Designing a nanobody against a DUF779 domain-containing protein

The target, a DUF779 domain-containing protein from Eubacteriales: MQVLAHGLVAAMLKQVRQDRLGNLLFYIGEGCCDGTAPYLYENFIVEPTAVQIGSAYGVPVYTSQRLAALHTGKTLILTVITSVGDRFSIESDHGLQLVLLPQPRKDDI

The starting nanobody, numbered sequentially rather than by an antibody scheme: QVQLVESGGGLVQAGGSLRLSCAASGFTSKNYAVYWYRQAPGKEREWVAAIVMLRDLTEYADSVKGRFTISRDNAKNTVYLQMNSLKPEDTAVYYCYVVTYSQYWGQGTQVTVSA

Here is the predicted structure of the unmutated complex.
């Protein structure tokens, strides 16, 4: 499982850093219907079995062993939209929400 | 039903300007982001600029920073890409790409920059 961060994530992190000085991390958790859900946490302690799958703009990205194995060989794009009310992720304080999408396929157009 | 309509492409000489439009309809809310991608012949599709609707969050690819400006008109559900100081390397089909929890592609508009 690989995650590439869209440039809007860097812009979002700049806004978050105005209010948050602690250690940030991204966590890719379970989403609806076998999907994934990205979160941004401050000073969060991941479970001992968590897998670091990379970093985005100097911020580490974690997921569970299950999701890392399930998405082996896949590349997903981390980006940002307008918030829809997720209160367990730091970017929602700025009216924003992280989303995780399949990489736009070069052959689908 | 969601529809994306791109317009404003054409032929322009190097150093010239164009403004692309992406008109979105059929969305139930404005909780989305709009991306401009481009694809030159024989190349992979690449990201150009992005804007979050209803918020002041934008970003650009390094190759277009300072030359391109993305903007929005939330009342018209329309996003604009103002392209200044155009180069032959900017020649491509430009696509509007809308992200919600789903993803939507426009049909593309051709931009050709002559030397």

All structures and outcomes here are computed predictions, not laboratory measurements.

A33, in the binder's CDR1 loop, rests against target I81. How does predicted affinity change with A33S? It holds steady, and the starting design remains the parent, the design on which the next mutant is built. Serine hydrogen-bonds to the backbone of target V80, and binder R55 gains a bond to the backbone of target H94. The I81 contact is lost, so gains and losses may cancel.

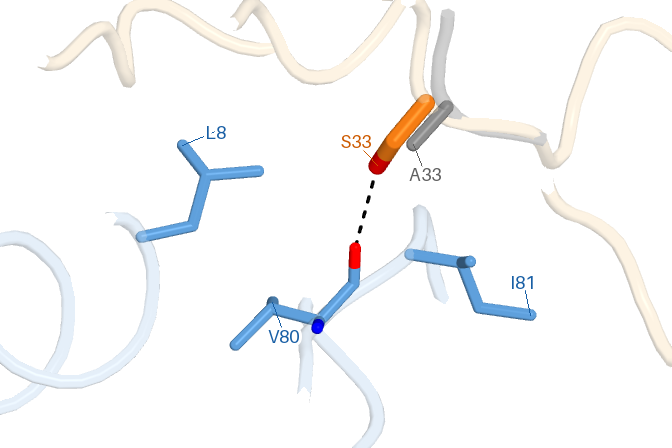
A33S beside target L8, V80 and I81, with the old side chain in gray, the new one in orange and target residues in blue. Each close-up shows one of several predicted models, with close polar atoms joined by dashes; some don't hold up in repeat predictions, and the text doesn't count them.

Binder S102, in CDR3, has no consistent contact with the target. Is it true that the S102T mutant and the parent are predicted to bind about equally? It is, and the parent stays. Threonine finds no lasting partner either, so its extra methyl group probably has nothing to act on.

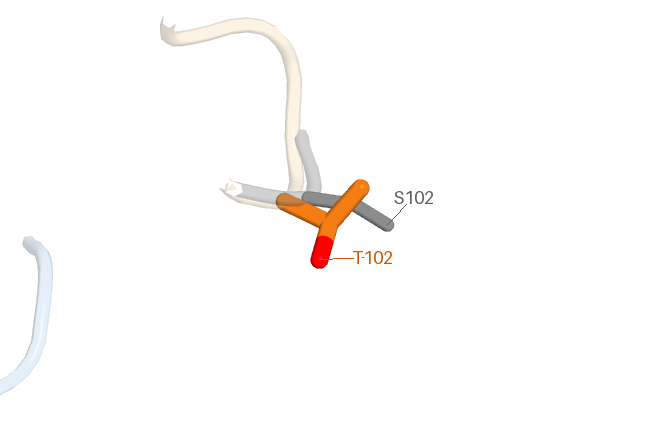
S102T, with no target residue near enough to draw.

Binder Y32 grazes target I81 and T82, while R55, in CDR2, lies against target T82, G95 and L96 and hydrogen-bonds to the G95 backbone. Are Y32F and R55H together likely to hurt? No, the predicted interaction stays about the same, and neither is kept. F32 remains peripheral, while H55 keeps the L96 contact and bonds to the backbone of target H94. That bond may help offset lost packing, including that of binder V52 against target V80.

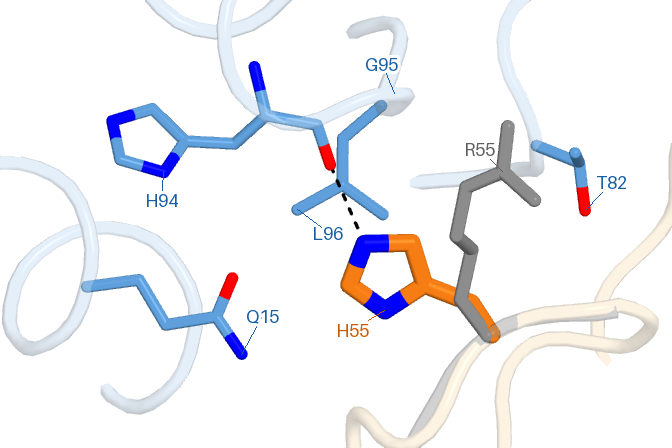
R55H among target Q15, T82, H94, G95 and L96.

Binder Y35, in CDR1, contacts target H6, L8 and T79 and hydrogen-bonds to T79, while binder A33 touches target I81. Is A33S combined with Y35D deleterious? No, it is predicted to be advantageous, and this mutant becomes the parent. D35 contacts and hydrogen-bonds to target H6, and S33 bonds to the target V80 backbone while still touching I81. Since A33S alone is neutral, the gain appears to need the aspartate, whose carboxylate is a good partner for a histidine ring.

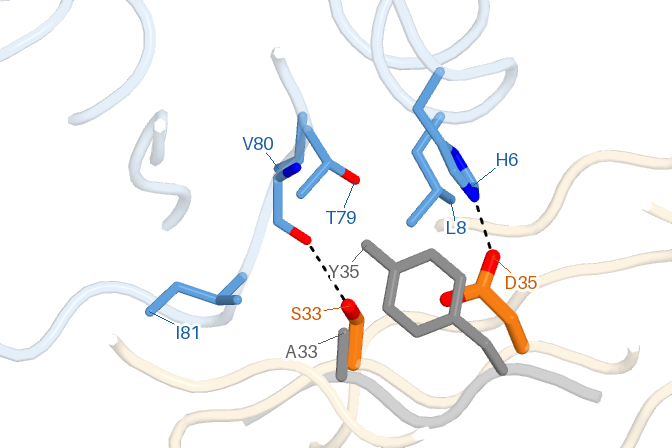
Y35D and A33S with target H6, L8, T79, V80 and I81.

Binder Y101, in CDR3, leans on target Q97 and V99 and hydrogen-bonds to Q97. Is Y101R bad news for binding? No, the prediction is neutral, and tyrosine stays. Arginine only brushes target V84, Q97 and L101, which suggests that the tyrosine's contacts contribute little.

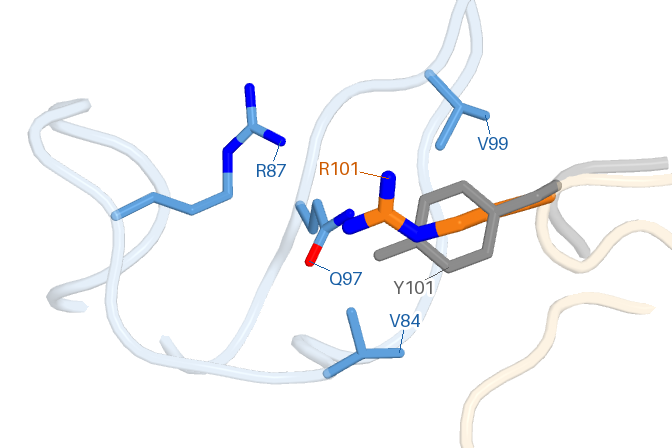
Y101R near target V84, R87, Q97 and V99.

Binder I51, in CDR2, just reaches target L8, and binder R55 still meets target T82, G95 and L96. Is the effect of I51M with R55H positive, negative or null? The computed effect is null, so neither is retained. M51 is just as marginal, while H55 touches G95 and L96 and bonds to the target H94 backbone, apparently an adequate replacement for arginine. Binder Y32 loses a backbone hydrogen bond with target T82 at no evident cost.

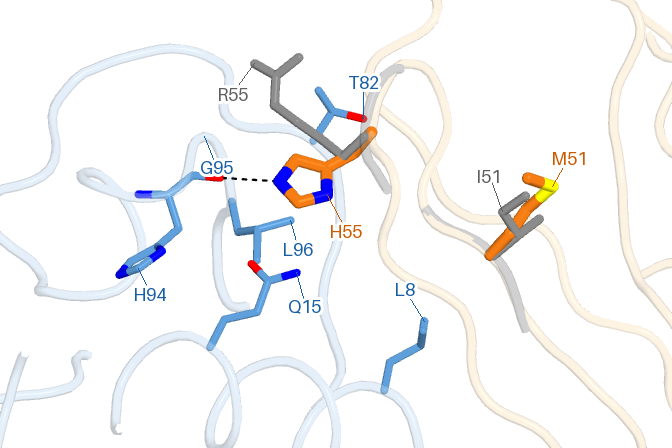
R55H and I51M with target L8, Q15, T82, H94, G95 and L96.

In the binder's CDR1, K30 skims target T82, and N31 sits against target T82 and V84. What happens to predicted affinity with K30W and N31Y? It holds steady, and the parent is unchanged. Both aromatic residues keep their predecessors' partners, and binder Y95 picks up target I109. The larger rings seem to find no additional surface to cover.

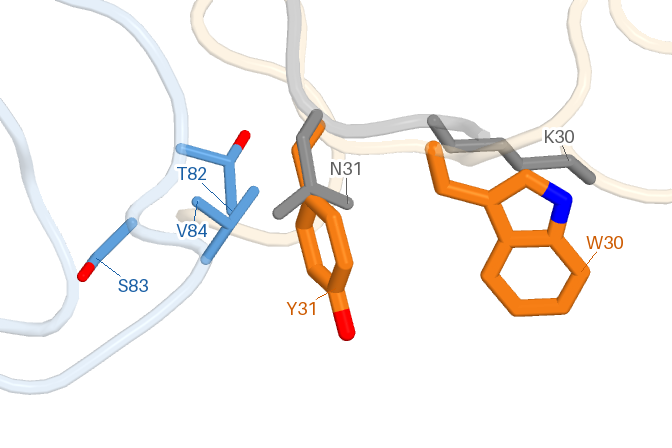
N31Y and K30W beside target T82, S83 and V84.

Binder M53, in CDR2, makes a backbone hydrogen bond with target T82. Is it true that M53N leaves binding about equal to the parent's? No, the mutant is predicted to bind better and becomes the parent. N53 keeps the same bond, and binder L54 loses its contact with T82, so the contacts do not explain the gain.

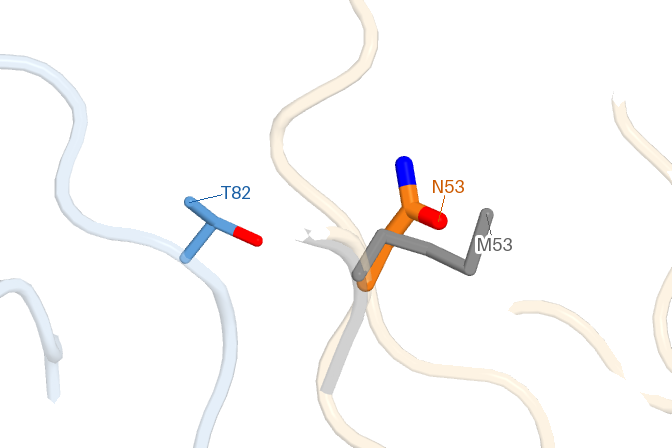
M53N next to target T82.

Binder S102 still has no steady partner in this parent. Is S102T likely to hurt here? No, the modelled interaction stays much the same, and serine is retained. Threonine makes only a glancing contact with target L101, presumably too slight to matter.

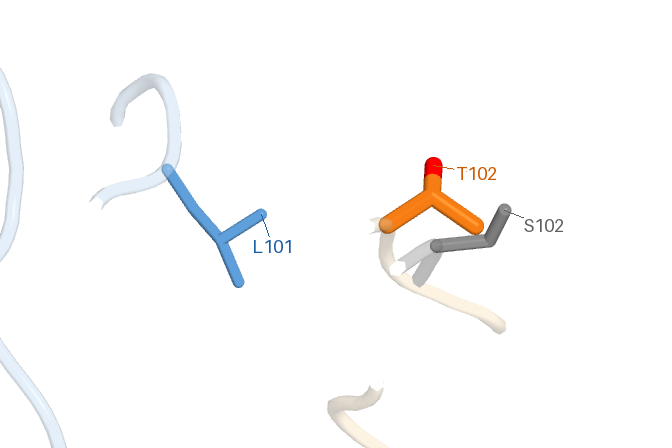
S102T near target L101.

Binder T58, in CDR2, grazes target L8 and A11, and binder V99, in CDR3, presses against target I81 and L101. Are T58Y and V99P together deleterious? No, they are predicted to be advantageous, and both are carried forward. Y58 stays marginal, and P99 only brushes L101. Nearby, binder L57 gains target V80, and binder Y101 gives up its bond to target Q97 and settles against target L101 and P102. Proline may reshape CDR3 favorably, but neither substitution is tested alone, so neither can take the credit.

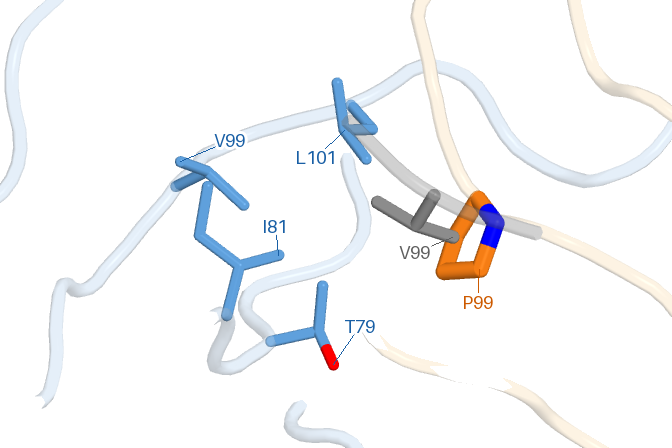
Binder V99P with target T79, I81, V99 and L101.

Binder Y32 and D56 make backbone hydrogen bonds with target T82 and Q15, respectively. Is Y32R with D56P bad news? Yes, predicted binding suffers badly, and the parent stays. R32 only skims target I81 and L101, P56 has no stable contact, and binder S33 loses its bond to target V80. Proline restricts the backbone and lacks an amide hydrogen, so it may distort CDR2, though arginine could also be unsettling CDR1.

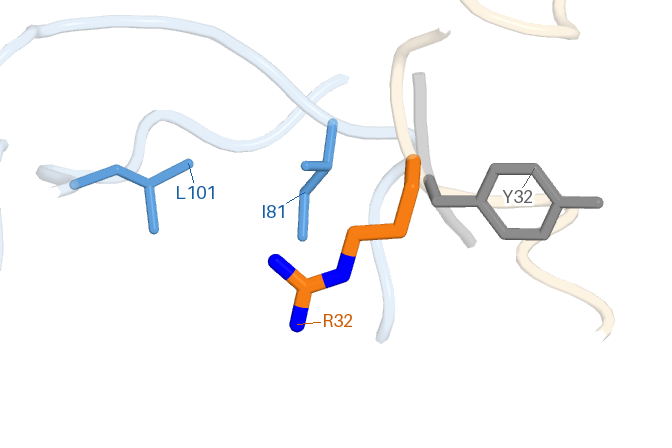
Y32R beside target I81 and L101.

Binder D35 contacts and hydrogen-bonds to target H6. Is the effect of restoring tyrosine, D35Y, positive, negative or null? The predicted effect is strongly negative, so aspartate stays. Tyrosine again touches target H6 and L8 and bonds to T79, but H6 loses its hydrogen bonds with both this position and binder W47. This single substitution supports the inference that satisfying the histidine matters more than covering extra surface.

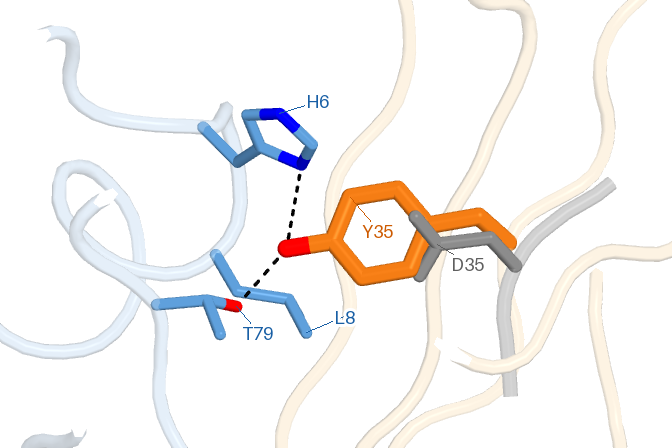
D35Y with target H6, L8 and T79.

Binder Y101 now rests on target L101 and P102 and bonds to the target L100 backbone, while binder D35 holds target H6. How does predicted affinity respond to D35T with Y101L? It falls steeply, and both are dropped. T35 scarcely reaches H6, and the new leucine keeps only target L101. Because binder position 101 tolerates arginine in an earlier parent, the missing carboxylate is the likelier cause, although the two effects are not separated.

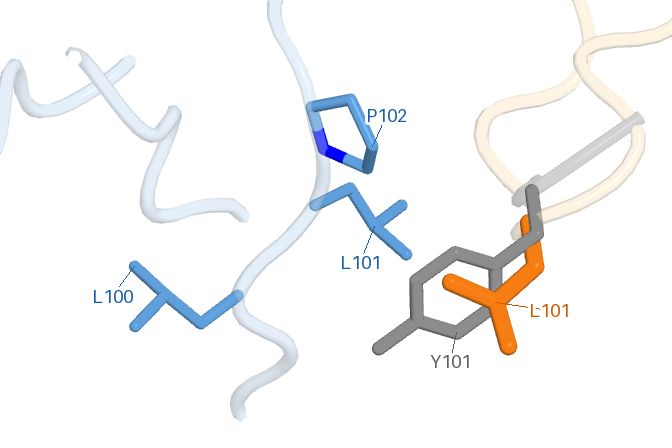
Binder Y101L against target L100, L101 and P102.

Binder V52, in CDR2, nestles among target L8, V80, I81, T82 and L96. Is it true that V52T and the parent bind about equally? No, the mutant is predicted to bind far worse, and valine stays. Threonine keeps only L8, binder N31 and Y32 lose their hold on T82, and binder K65 comes close to the like-charged target K14. Threonine has nearly the shape of valine, so the likely problem is placing a hydroxyl in a largely hydrophobic patch.

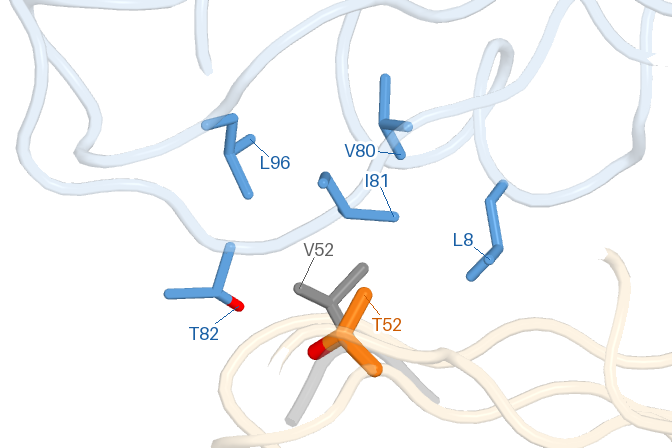
V52T among target L8, V80, I81, T82 and L96.

Binder N31 touches target T82 and V84, and binder Y101 engages target L100, L101 and P102. Would N31Y with Y101N hurt the interaction? No, it is predicted to stay about the same, and neither is adopted. Y31 keeps the same partners, while N101 loses the hydrogen bond and only grazes target L101 and P102. Again, the tyrosine at binder position 101 appears dispensable.

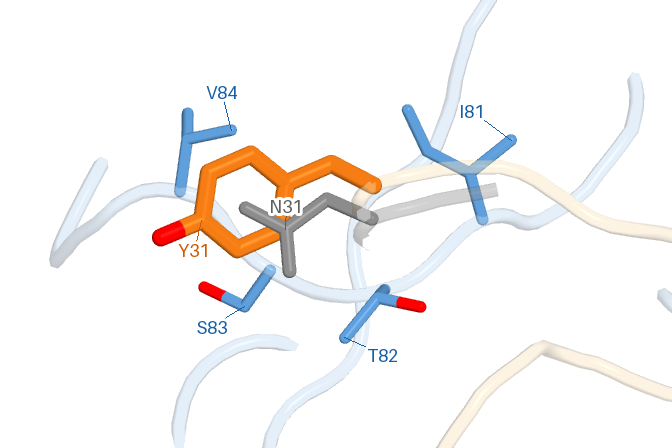
N31Y beside target I81, T82, S83 and V84.

Binder Y32 has its backbone bond with target T82, and A50, in CDR2, sits against target L8. Is Y32L with A50L deleterious? Yes, it is predicted to be severely so, and the parent is kept. The mutant cannot be placed on the target with confidence, leaving no new contacts to interpret. Leucine may be too bulky for the space alanine occupies, but Y32L may also contribute.

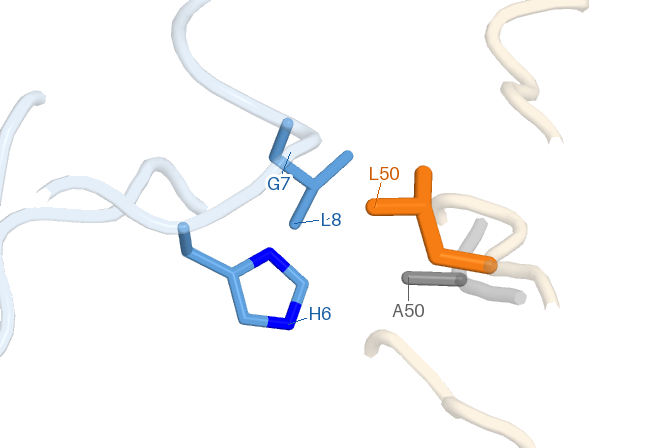
A50L near target H6, G7 and L8.

Binder L57, in CDR2, contacts target L8, A11, M12, Q15, V80 and L96, and binder Y101 lies along target L100 to P102. Is L57N with Y101F bad news? Yes, predicted binding suffers greatly, and neither is kept. No reliable arrangement of the complex emerges. Since binder position 101 accepts more drastic changes than phenylalanine, the likelier cause is a polar asparagine facing a mostly hydrophobic surface.

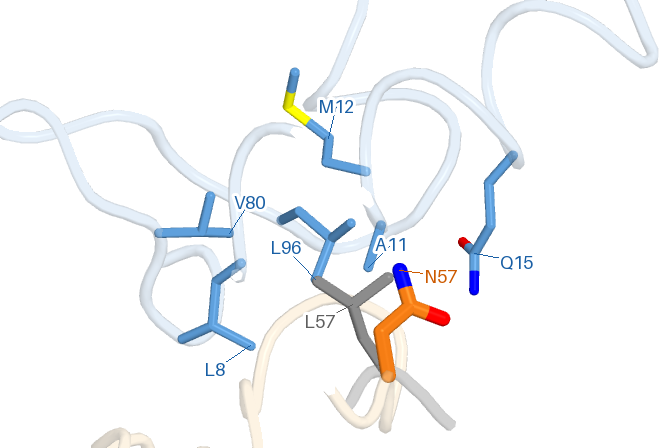
L57N, overlaid on the parent's pose, with target L8, A11, M12, Q15, V80 and L96.

The best design overall carries A33S, Y35D, M53N, T58Y and V99P, and it is predicted to bind far better than the starting nanobody.

Its sequence: QVQLVESGGGLVQAGGSLRLSCAASGFTSKNYSVDWYRQAPGKEREWVAAIVNLRDLYEYADSVKGRFTISRDNAKNTVYLQMNSLKPEDTAVYYCYVPTYSQYWGQGTQVTVSA

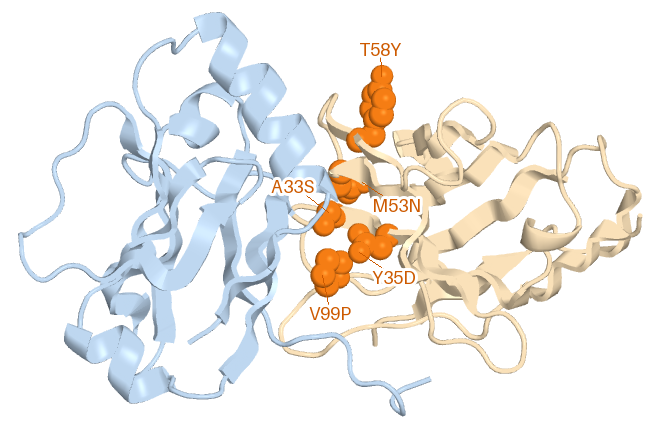
The whole final complex, with the target in pale blue, the binder in pale orange and the side chains that differ from the start as orange spheres.

Against this target, the predictions favor hydrophobic side chains in CDR2 facing the patch formed by target L8, V80 and L96. The evidence is direct for binder V52 and, coming from a double mutant, less certain for L57. They also favor aspartate at binder position 35, which joins binder W47 in hydrogen-bonding to target H6. Around this core, binder Y32, S33, N53 and D56 make hydrogen bonds involving backbone atoms. Asparagine is preferred to methionine at 53 for no clear reason, and Y58 and P99 are supported only as a pair.

Binder positions 30, 31, 51, 55 and 102 tolerate the replacements tried without predicted gain, and position 101 accepts arginine or asparagine. The predictions argue against even a modestly polar side chain at 52 and against tyrosine at 35. More tentatively, because each comes with a second substitution, they disfavor threonine at 35, asparagine at 57, added bulk at 50, proline at 56, and arginine or leucine in place of an aromatic ring at 32.